The target was a DUF1858 domain-containing protein from Bacillota.

Target sequence: MDQIIIASNTSVYELVNKYPQILEIMVDLGFKDIVKPGILQTMGKVMTLEKGAKMKKIAWEEIVNKFEAKGFSIV

Starting nanobody, numbered sequentially along the chain: QVQLVESGGGLVQAGGSLRLSCAASGRTDSILDMGWFRQAPGKEREFVAVVNVIVGITDYAHSVKGRFTISRDNAKNTVYLQMNSLKPEDTAVYYCAVLLLISRSPEEKYWGQGTQVTVSS

Here is the predicted structure of the unmutated complex.
């Protein structure tokens, strides 16, 4: 299966802008604040999956597994 | 570059219901949020309800929670505000608003012209 490659240090804003379905994955992982109006356009520009995982104390493996299940490979 | 057309406003007795519609056209593929704000005479425009069009999560102002329901139809470019158990305090001009995914800030919204809702005692 072909997977879409994304970088772990890309901003959440850029990721969602290119692949809107990533927003759903992030909400499923517990990052629900990102859907508050305006947050993506502000905090989302400086937030990355790495930073979000650290802040929410989510294991990086859990994030990788969830993204891989949806067709995304994180590098 | 998004055009918004509102409808459904009017005069209704307290306890009654109205359904507002907002249809978006133009560059709708970048819409992130669609929602409703309202402005009563002499007051600032206030948030009423919003839906995220990607994940479908909704949120409501405390004053309308349980009485108003925002929904989006299968076309994805129209939202509705079902307003039940209306009170005179709900009297206002209701504005449809859209926030685009590519917006530079949360203040960069597209607005409709507004539709008057009047709730009589």
């Amino acid at each position: 299966m072909d997977q879409i490659i994304i970088a772990s240090n890309t901003s959440v804003y850029e990721l969602v802008n290119k692949y809107p379905q990533i927003l759903e994955i992030m909400v499923d992982l517990g990052f629900k604040d990102i859907v508050k109006p305006g947050i993506l356009q502000t905090m989302g520009k400086v937030m990355t999956l790495e930073k979000g995982a650290k802040m929410k104390k989510i294991a990086w493996e859990e994030i990788v597994n969830k993204f891989e299940a949806k067709g995304f490979s994180i590098v | 570059q998004v055009q918004l057309v509102e409808s459904g406003g009017g005069l209704v007795q307290a306890g009654g219901s109205l359904r507002l519609s907002c249809a978006a056209s133009g560059r709708t593929d970048s819409i992130l949020d669609m929602g409703w704000f309202r402005q009563a005479p002499g007051k600032e425009r206030e948030f009423v309800a919003v839906v995220n069009v990607i994940v479908g999560i909704t949120d409501y102002a405390h004053s309308v929670k349980g009485r108003f329901t925002i929904s989006r139809d299968n076309a994805k470019n129209t939202v509705y505000l079902q307003m039940n158990s209306l009170k005179p305090e709900d009297t206002a001009v209701y504005y449809c608003a859209v926030l685009l995914l590519i917006s530079r800030s949360p203040e960069e919204k597209y607005w409709g012209q507004g539709t008057q809702v009047t709730v009589s005692s």

All structures, and all gains or losses in binding, were computed rather than measured.

## Candidate 1: I54Y

Against the target, the I54Y form was predicted to perform worse than the starting nanobody, which remained the reference, the best design so far. In the binder's CDR2 loop, Ile54 had rested against Pro20 and Leu23, both in a helical part of the target. With tyrosine there, the complex could not be modelled with confidence. The larger, more polar ring may have been a poor fit for this nonpolar patch.

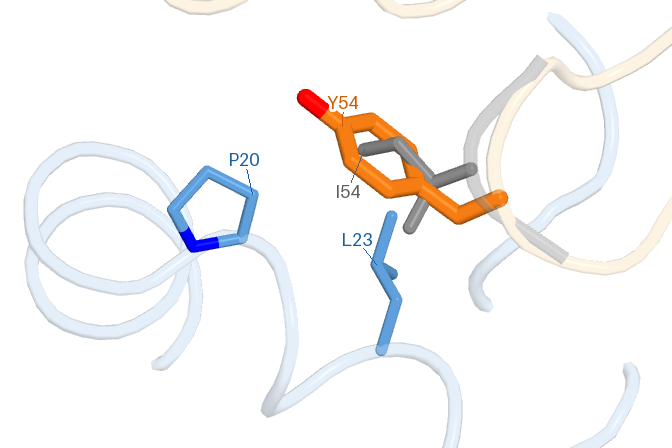
The I54Y swap beside target Pro20 and Leu23, with the old side chain in gray, the new one in orange and target residues in blue. Each close-up shows one of several predicted models, with close polar atoms joined by dashes; the discussion ignores those that don't recur across predictions.

## Candidate 2: I102Y and R104T

Together, I102Y and R104T rendered the binder far more potent in the predictions, and this candidate became the reference. The old CDR3 residues had only grazed the target, Ile102 at Tyr13 and Asn17, and Arg104 at Gln41 and Lys45. The binder's new Tyr102 made backbone hydrogen bonds to target Tyr13 and Asn17, lay against Asn17 and also bonded to that residue's backbone. Binder Ser103 and Thr104 added backbone hydrogen bonds to target Tyr13 and Lys45, respectively.

In exchange, binder Leu32 and Leu101 lost their packing on target Leu40 and Val16, and binder Leu100 lost its backbone bond to target Gln41. Better seating of the loop's main chain probably outweighed these losses, though neither swap could be credited alone.

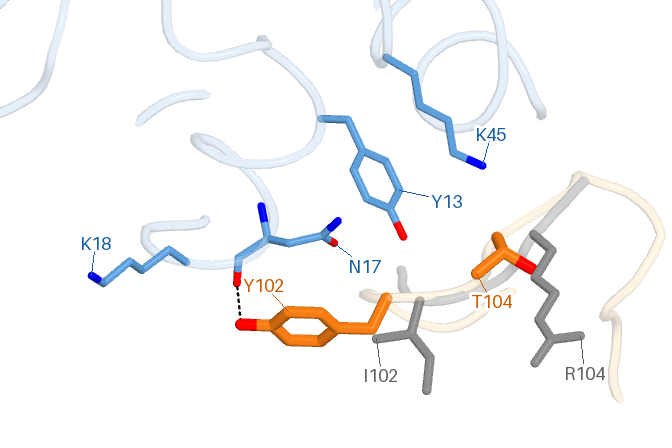
The I102Y and R104T swaps with target Tyr13, Asn17, Lys18 and Lys45.

## Candidate 3: S105H

It seemed from the modelling that the S105H variant bound far less strongly than the reference. Ser105 in CDR3 had only brushed target Gln41, yet histidine left the binder without a reliable placement. A lightly contacting residue can still matter, perhaps because there is little room around it or because it shapes its loop.

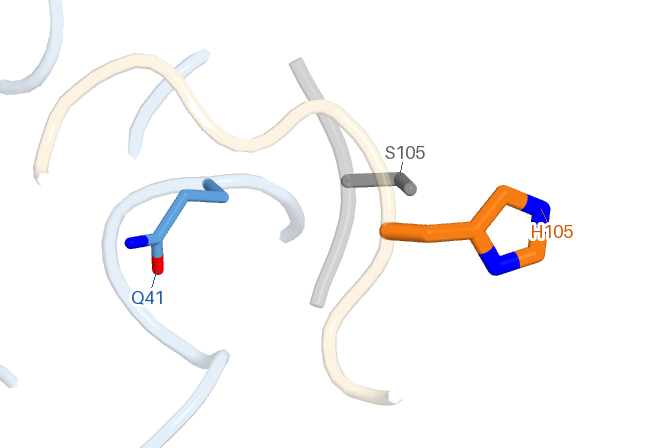
The S105H swap beside target Gln41.

## Candidate 4: L101A

The L101A form was computed to perform far worse than the reference. The binder's Leu101, in CDR3, had leaned on target Asn17, and no trustworthy complex emerged once it was shortened. Alanine keeps only a methyl group, so the swap probably removed surface that helped settle the loop against the target helix.

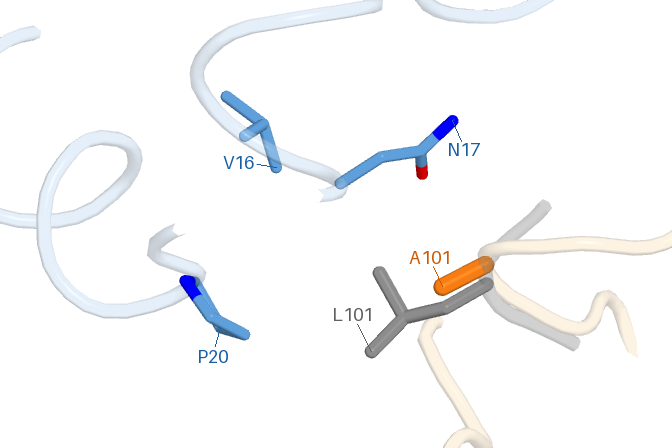
The L101A swap with target Val16, Asn17 and Pro20.

## Candidate 5: Y102T and T104W

Combining Y102T and T104W was predicted to leave the binder less potent than the reference. In CDR3, Thr102 only skimmed target Tyr13 and Asn17, without the hydrogen bonds that Tyr102 had made. Trp104 kept the backbone bond to target Lys45 and laid its ring against Tyr13 and Lys45.

Elsewhere, binder Leu101 gained packing on target Val16 and a backbone bond to Asn17, while binder Ile54 lost its hold on target Pro20. The new contacts apparently did not repay the lost ones, but the two swaps were not tested separately.

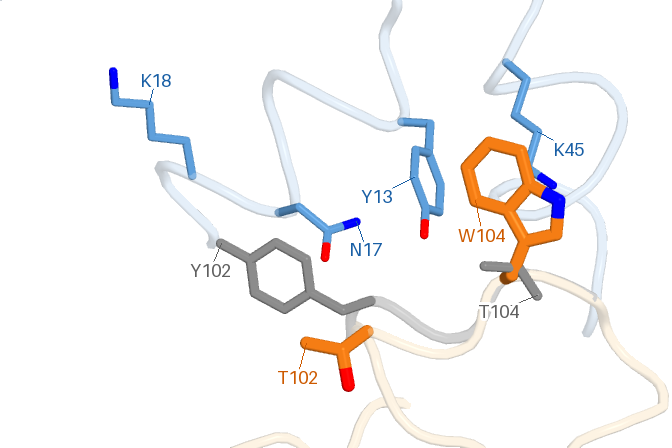
The Y102T and T104W swaps with target Tyr13, Asn17, Lys18 and Lys45.

## Candidate 6: Y102G

The Y102G variant appeared, as modelled, to bind more strongly than the reference, and it took over that role with Thr104 retained. Binder Gly102 gave up the tyrosine's packing on target Asn17 and its bond to that residue's backbone, but kept its own backbone hydrogen bonds to Tyr13 and Asn17. Binder Leu101 also regained contact with target Val16. This suggested that the main chain did the useful work at position 102, and that glycine's flexibility let it fit more comfortably.

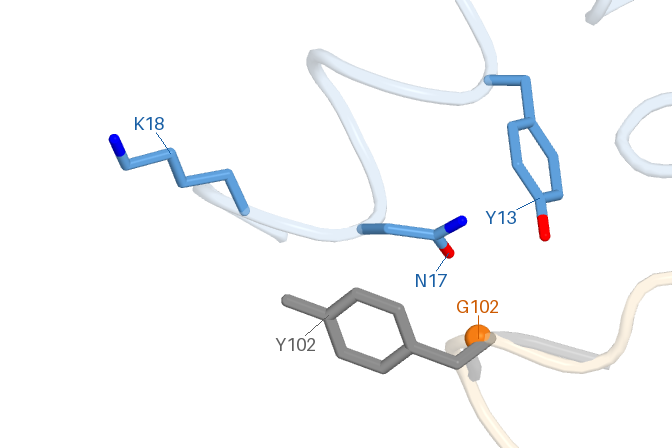
The Y102G swap with target Tyr13, Asn17 and Lys18.

## Candidate 7: V55K

Against the target, the V55K form fared far worse than the reference in the calculations. Val55 in CDR2 had nestled against target Leu23 and Glu24, whereas the lysine variant found no dependable binding position. A positive charge near a glutamate can look attractive, but this site seemed to need a compact nonpolar group more than a charge partner.

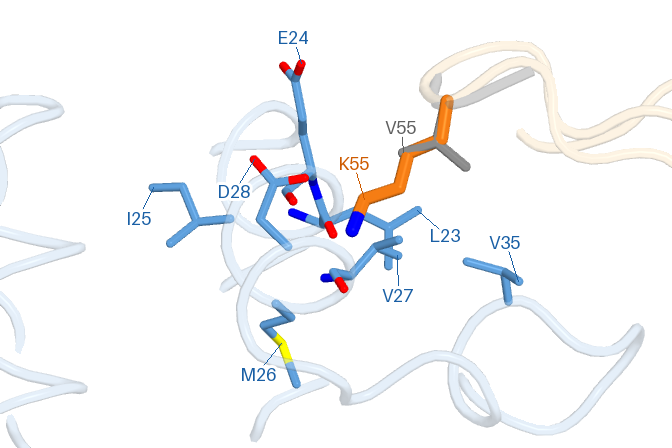
The V55K variant laid onto the earlier design's pose, with target residues including Leu23, Glu24, Val27 and Val35.

## Candidate 8: I57K

I57K was expected to render the binder far less potent than the reference. In CDR2, Ile57 had spanned target Val27 and Val35, while Lys57 packed against Val35 alone. Valine side chains offer nothing to stabilize a charge, so the swap probably both reduced hydrophobic contact and put a charged group in unsuitable surroundings.

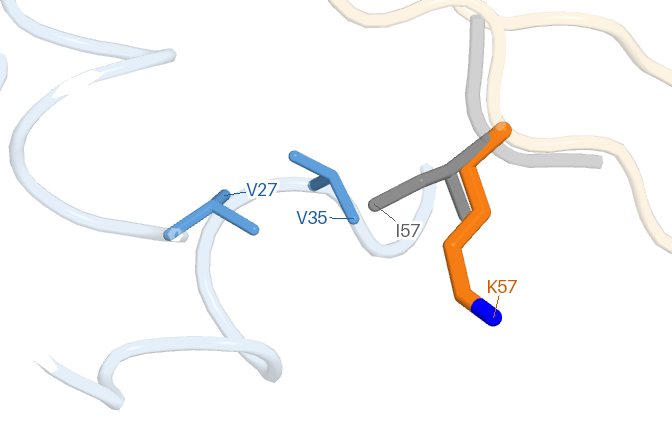
The I57K swap beside target Val27 and Val35.

## Candidate 9: S105D

The predictions suggested that the S105D variant bound much more weakly than the reference. Binder Ser105 had made glancing contact with target Gln41, but Asp105 had no consistent partner on the target. Binder Leu101 also lost its packing on target Val16, hinting that the carboxylate disturbed CDR3 beyond the swapped position.

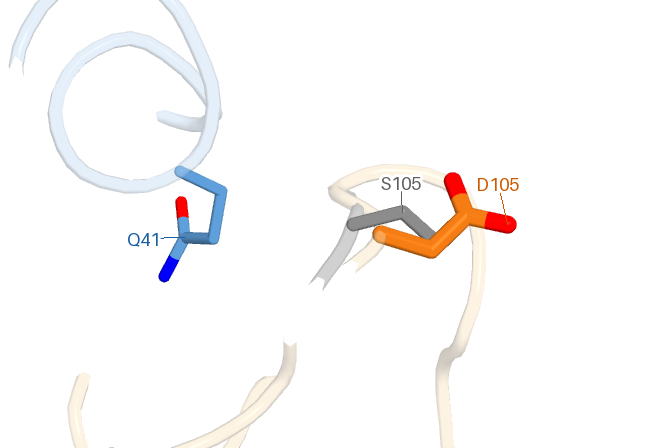
The S105D swap beside target Gln41.

## Candidate 10: V55S

The V55S form was predicted to perform far worse than the reference. Where binder Val55 had fitted against target Leu23 and Glu24, serine gave no credible model of the complex. Since a small polar residue failed as the long lysine had, excess size could not explain both results. The loss of valine's nonpolar surface was a likelier common cause.

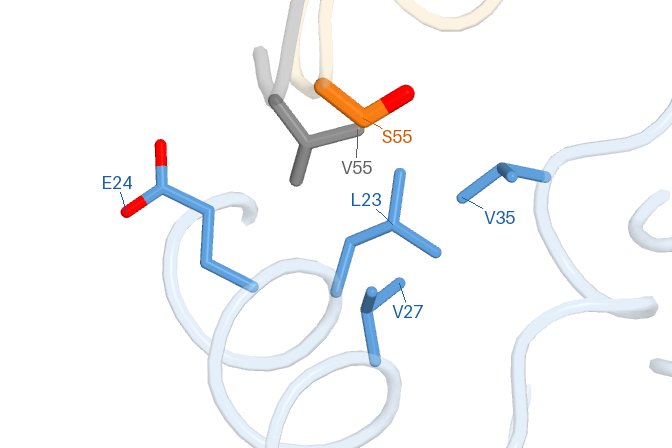
The V55S swap with target Leu23, Glu24, Val27 and Val35.

## Candidate 11: S103L and S105E

Pairing S103L with S105E left the binder's computed potency far below that of the reference. In CDR3, Ser103 had made a backbone hydrogen bond to target Tyr13, and Ser105 had just reached target Gln41. The double variant could not be placed with any certainty. Larger side chains may have distorted this hydrogen-bonding stretch, although either swap could have been responsible.

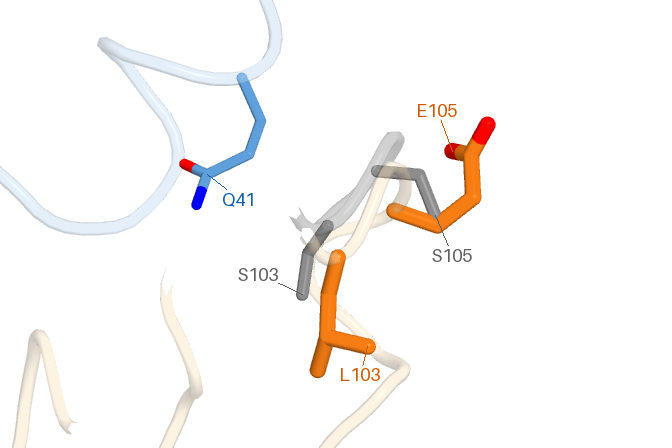
The S103L and S105E swaps with target Gln41.

## Candidate 12: D59G

It seemed from the calculations that the D59G variant bound less strongly than the reference. Neither aspartate nor glycine at this CDR2 position kept a lasting contact with the target, so the contacts did not explain the decline.

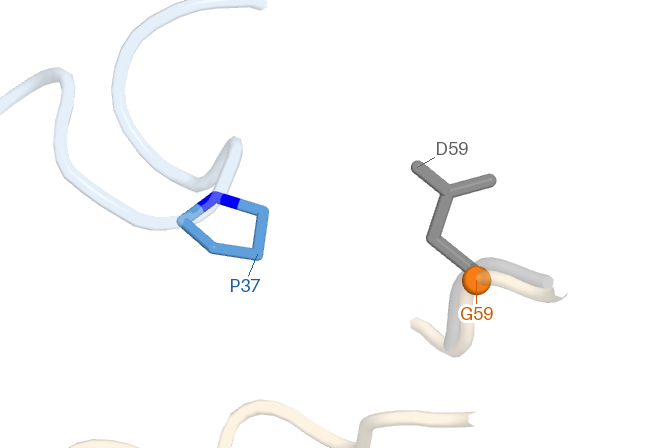
The D59G swap with target Pro37.

## Candidate 13: L99T and L101F

The form carrying L99T and L101F performed far worse than the reference in the modelling. In the reference's CDR3, Leu99 had lightly touched target Gln41, and Leu101 had sat against target Val16 and Pro20. No convincing arrangement was found after the swaps. A rigid ring may have crowded the space around position 101, or threonine may have altered the base of the loop, and the pair could not distinguish these explanations.

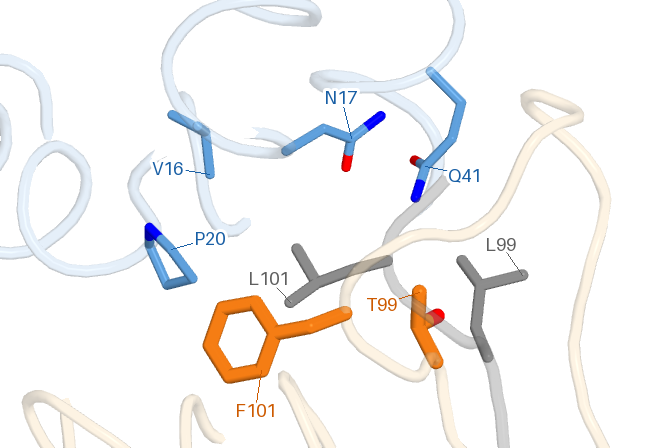
The L99T and L101F swaps with target Val16, Asn17, Pro20 and Gln41.

## Candidate 14: P106R

P106R was predicted to make the binder far less potent than the reference. Pro106 in CDR3 had tucked against target Gly38, Gln41 and Thr42, and with arginine the binder's position became uncertain. Proline restrains the backbone, and its compact ring can approach a glycine closely. A long, charged side chain probably gave up both advantages.

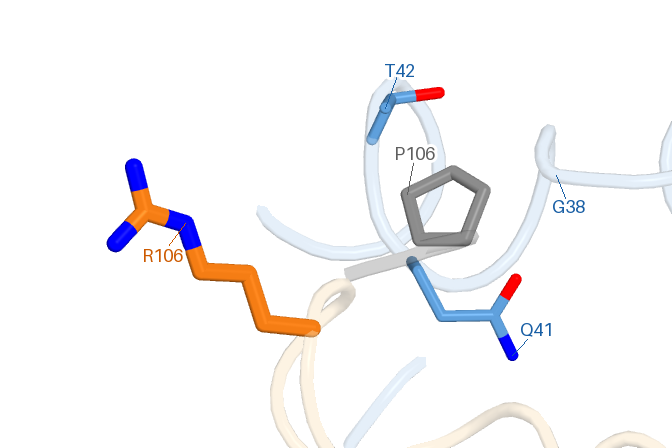
The P106R variant laid onto the earlier design's pose, with target Gly38, Gln41 and Thr42.

## Candidate 15: L99G and S105D

The variant with L99G and S105D appeared, by computation, to bind far less strongly than the reference. Both CDR3 positions lost their faint contact with target Gln41, and binder Gly102 lost its backbone bond to target Tyr13. In CDR2, Asn52 and Val55 gained packing on target Val35 and Val27, respectively, without making up the difference. S105D alone had already caused a large drop, so the effect of L99G remained unclear.

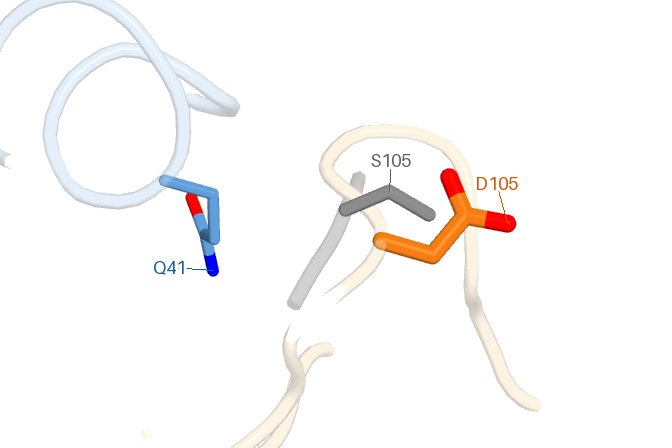
The S105D swap from this pair, beside target Gln41.

## Candidate 16: S105G

Against the target, the S105G form was computed to do worse than the reference. Binder Gly105 still grazed target Gln41, but its neighbor Pro106 no longer rested on target Thr42. The penalty was milder than with histidine or aspartate. One reading was that position 105 needed to be small, and that serine also supported the loop's shape better than flexible glycine.

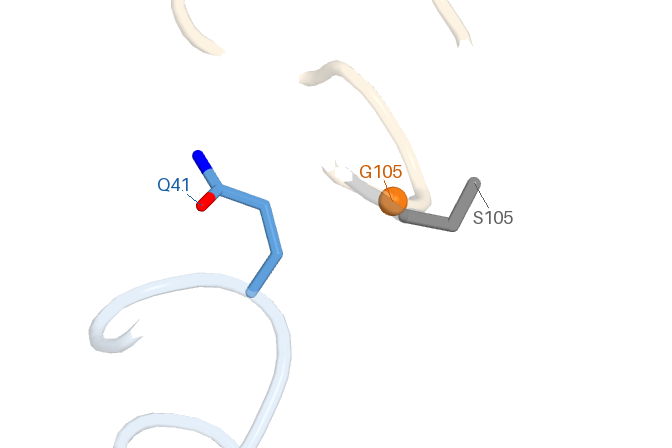
The S105G swap beside target Gln41.

## Candidate 17: V55N

V55N rendered the binder far less potent than the reference, according to the predictions. Binder Val55 had lain against target Leu23 and Glu24, and asparagine yielded no well-defined complex. Asparagine is fairly close to valine in size but carries a polar amide, which strengthened the inference from lysine and serine that this site favored nonpolar contact.

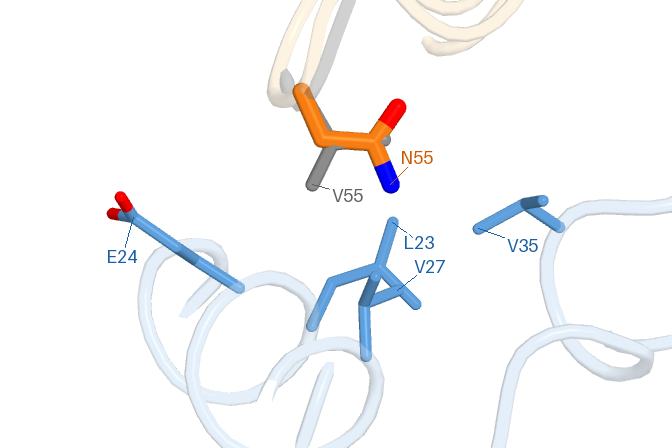
The V55N variant laid onto the earlier design's pose, with target Leu23, Glu24, Val27 and Val35.

## Candidate 18: L32F

The modelling indicated that the L32F variant bound more strongly than the reference, which it then replaced. In CDR1, Leu32 had only skimmed target Leu23, Leu40 and Gln41, whereas Phe32 pressed against both leucines. The larger ring probably filled hydrophobic space that leucine had left open. Binder Asn52, Val55 and Leu99 also gained packing on target Val35, Val27 and Gln41, respectively, although binder Leu101 lost its packing on target Val16.

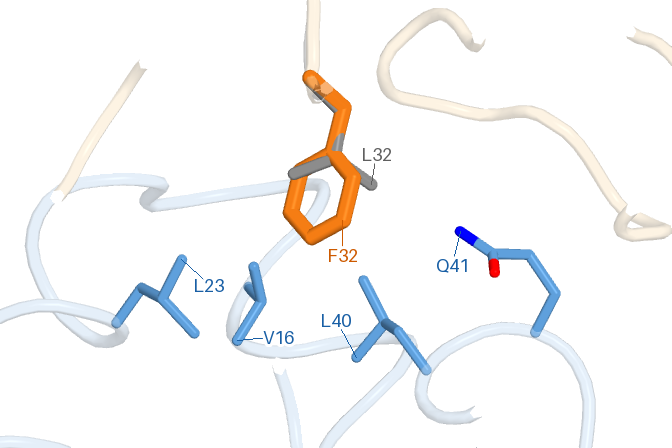
The L32F swap with target Val16, Leu23, Leu40 and Gln41.

## Candidate 19: F32A

The F32A form was predicted to perform far worse than the reference, so phenylalanine stayed. Without the ring that had joined binder position 32 to target Leu23 and Leu40, no reliable binding geometry emerged. Alanine and leucine both ranking below phenylalanine was consistent with a need for enough nonpolar bulk to reach the target's leucines.

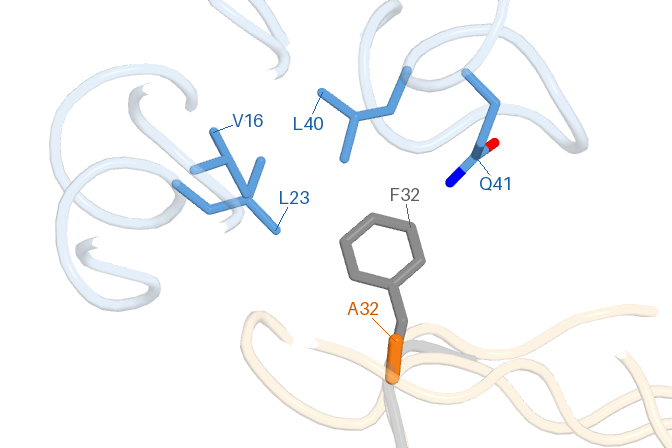
The F32A variant laid onto the earlier design's pose, with target Val16, Leu23, Leu40 and Gln41.

## The final design and what the predictions favored

Candidate 18 was the best overall. It differed from the starting nanobody by L32F, I102G and R104T, ranked far above it in predicted binding and had a confidently modelled interface.

Final sequence: QVQLVESGGGLVQAGGSLRLSCAASGRTDSIFDMGWFRQAPGKEREFVAVVNVIVGITDYAHSVKGRFTISRDNAKNTVYLQMNSLKPEDTAVYYCAVLLLGSTSPEEKYWGQGTQVTVSS

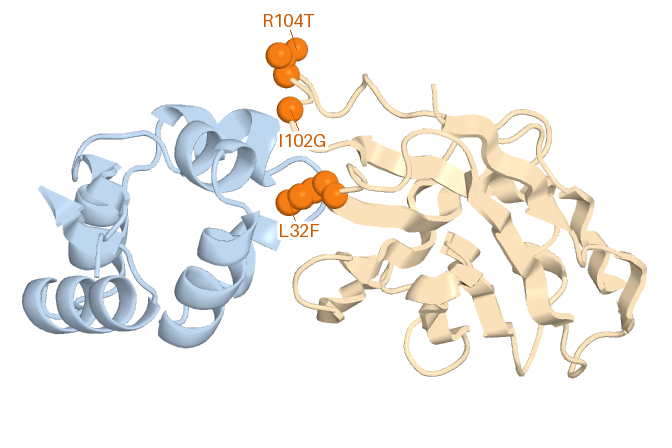
The whole final complex, with the target in pale blue, the binder in pale orange and the side chains that differ from the start as orange spheres.

The predictions favored a binder that covered the target's hydrophobic surface with nonpolar side chains of suitable size. In CDR1, that meant an aromatic Phe32 against target Leu23 and Leu40. In CDR2, it meant branched aliphatic residues: Ile54 on target Pro20 and Leu23, Val55 on Leu23, Glu24 and Val27, and Ile57 on Val27 and Val35. Binder Phe47 and Val50 covered target Pro37, and binder Asn52 met target Val35, though these positions were never varied.

In CDR3, the predictions favored backbone hydrogen bonds from Gly102, Ser103 and Thr104 to the target's Tyr13, Asn17 and Lys45. Small residues suited this stretch, along with serine at position 105. On either side, binder Leu101 supplied nonpolar bulk against target Pro20, and binder Pro106 fitted compactly against target Gly38, Gln41 and Thr42.

The changes to avoid in the binder, by the same predictions, were polar or charged residues at 55, lysine at 57, tyrosine at 54, glycine at 59, arginine at 106, any of the tested replacements for Ser105, and trimming Phe32 or Leu101 to alanine.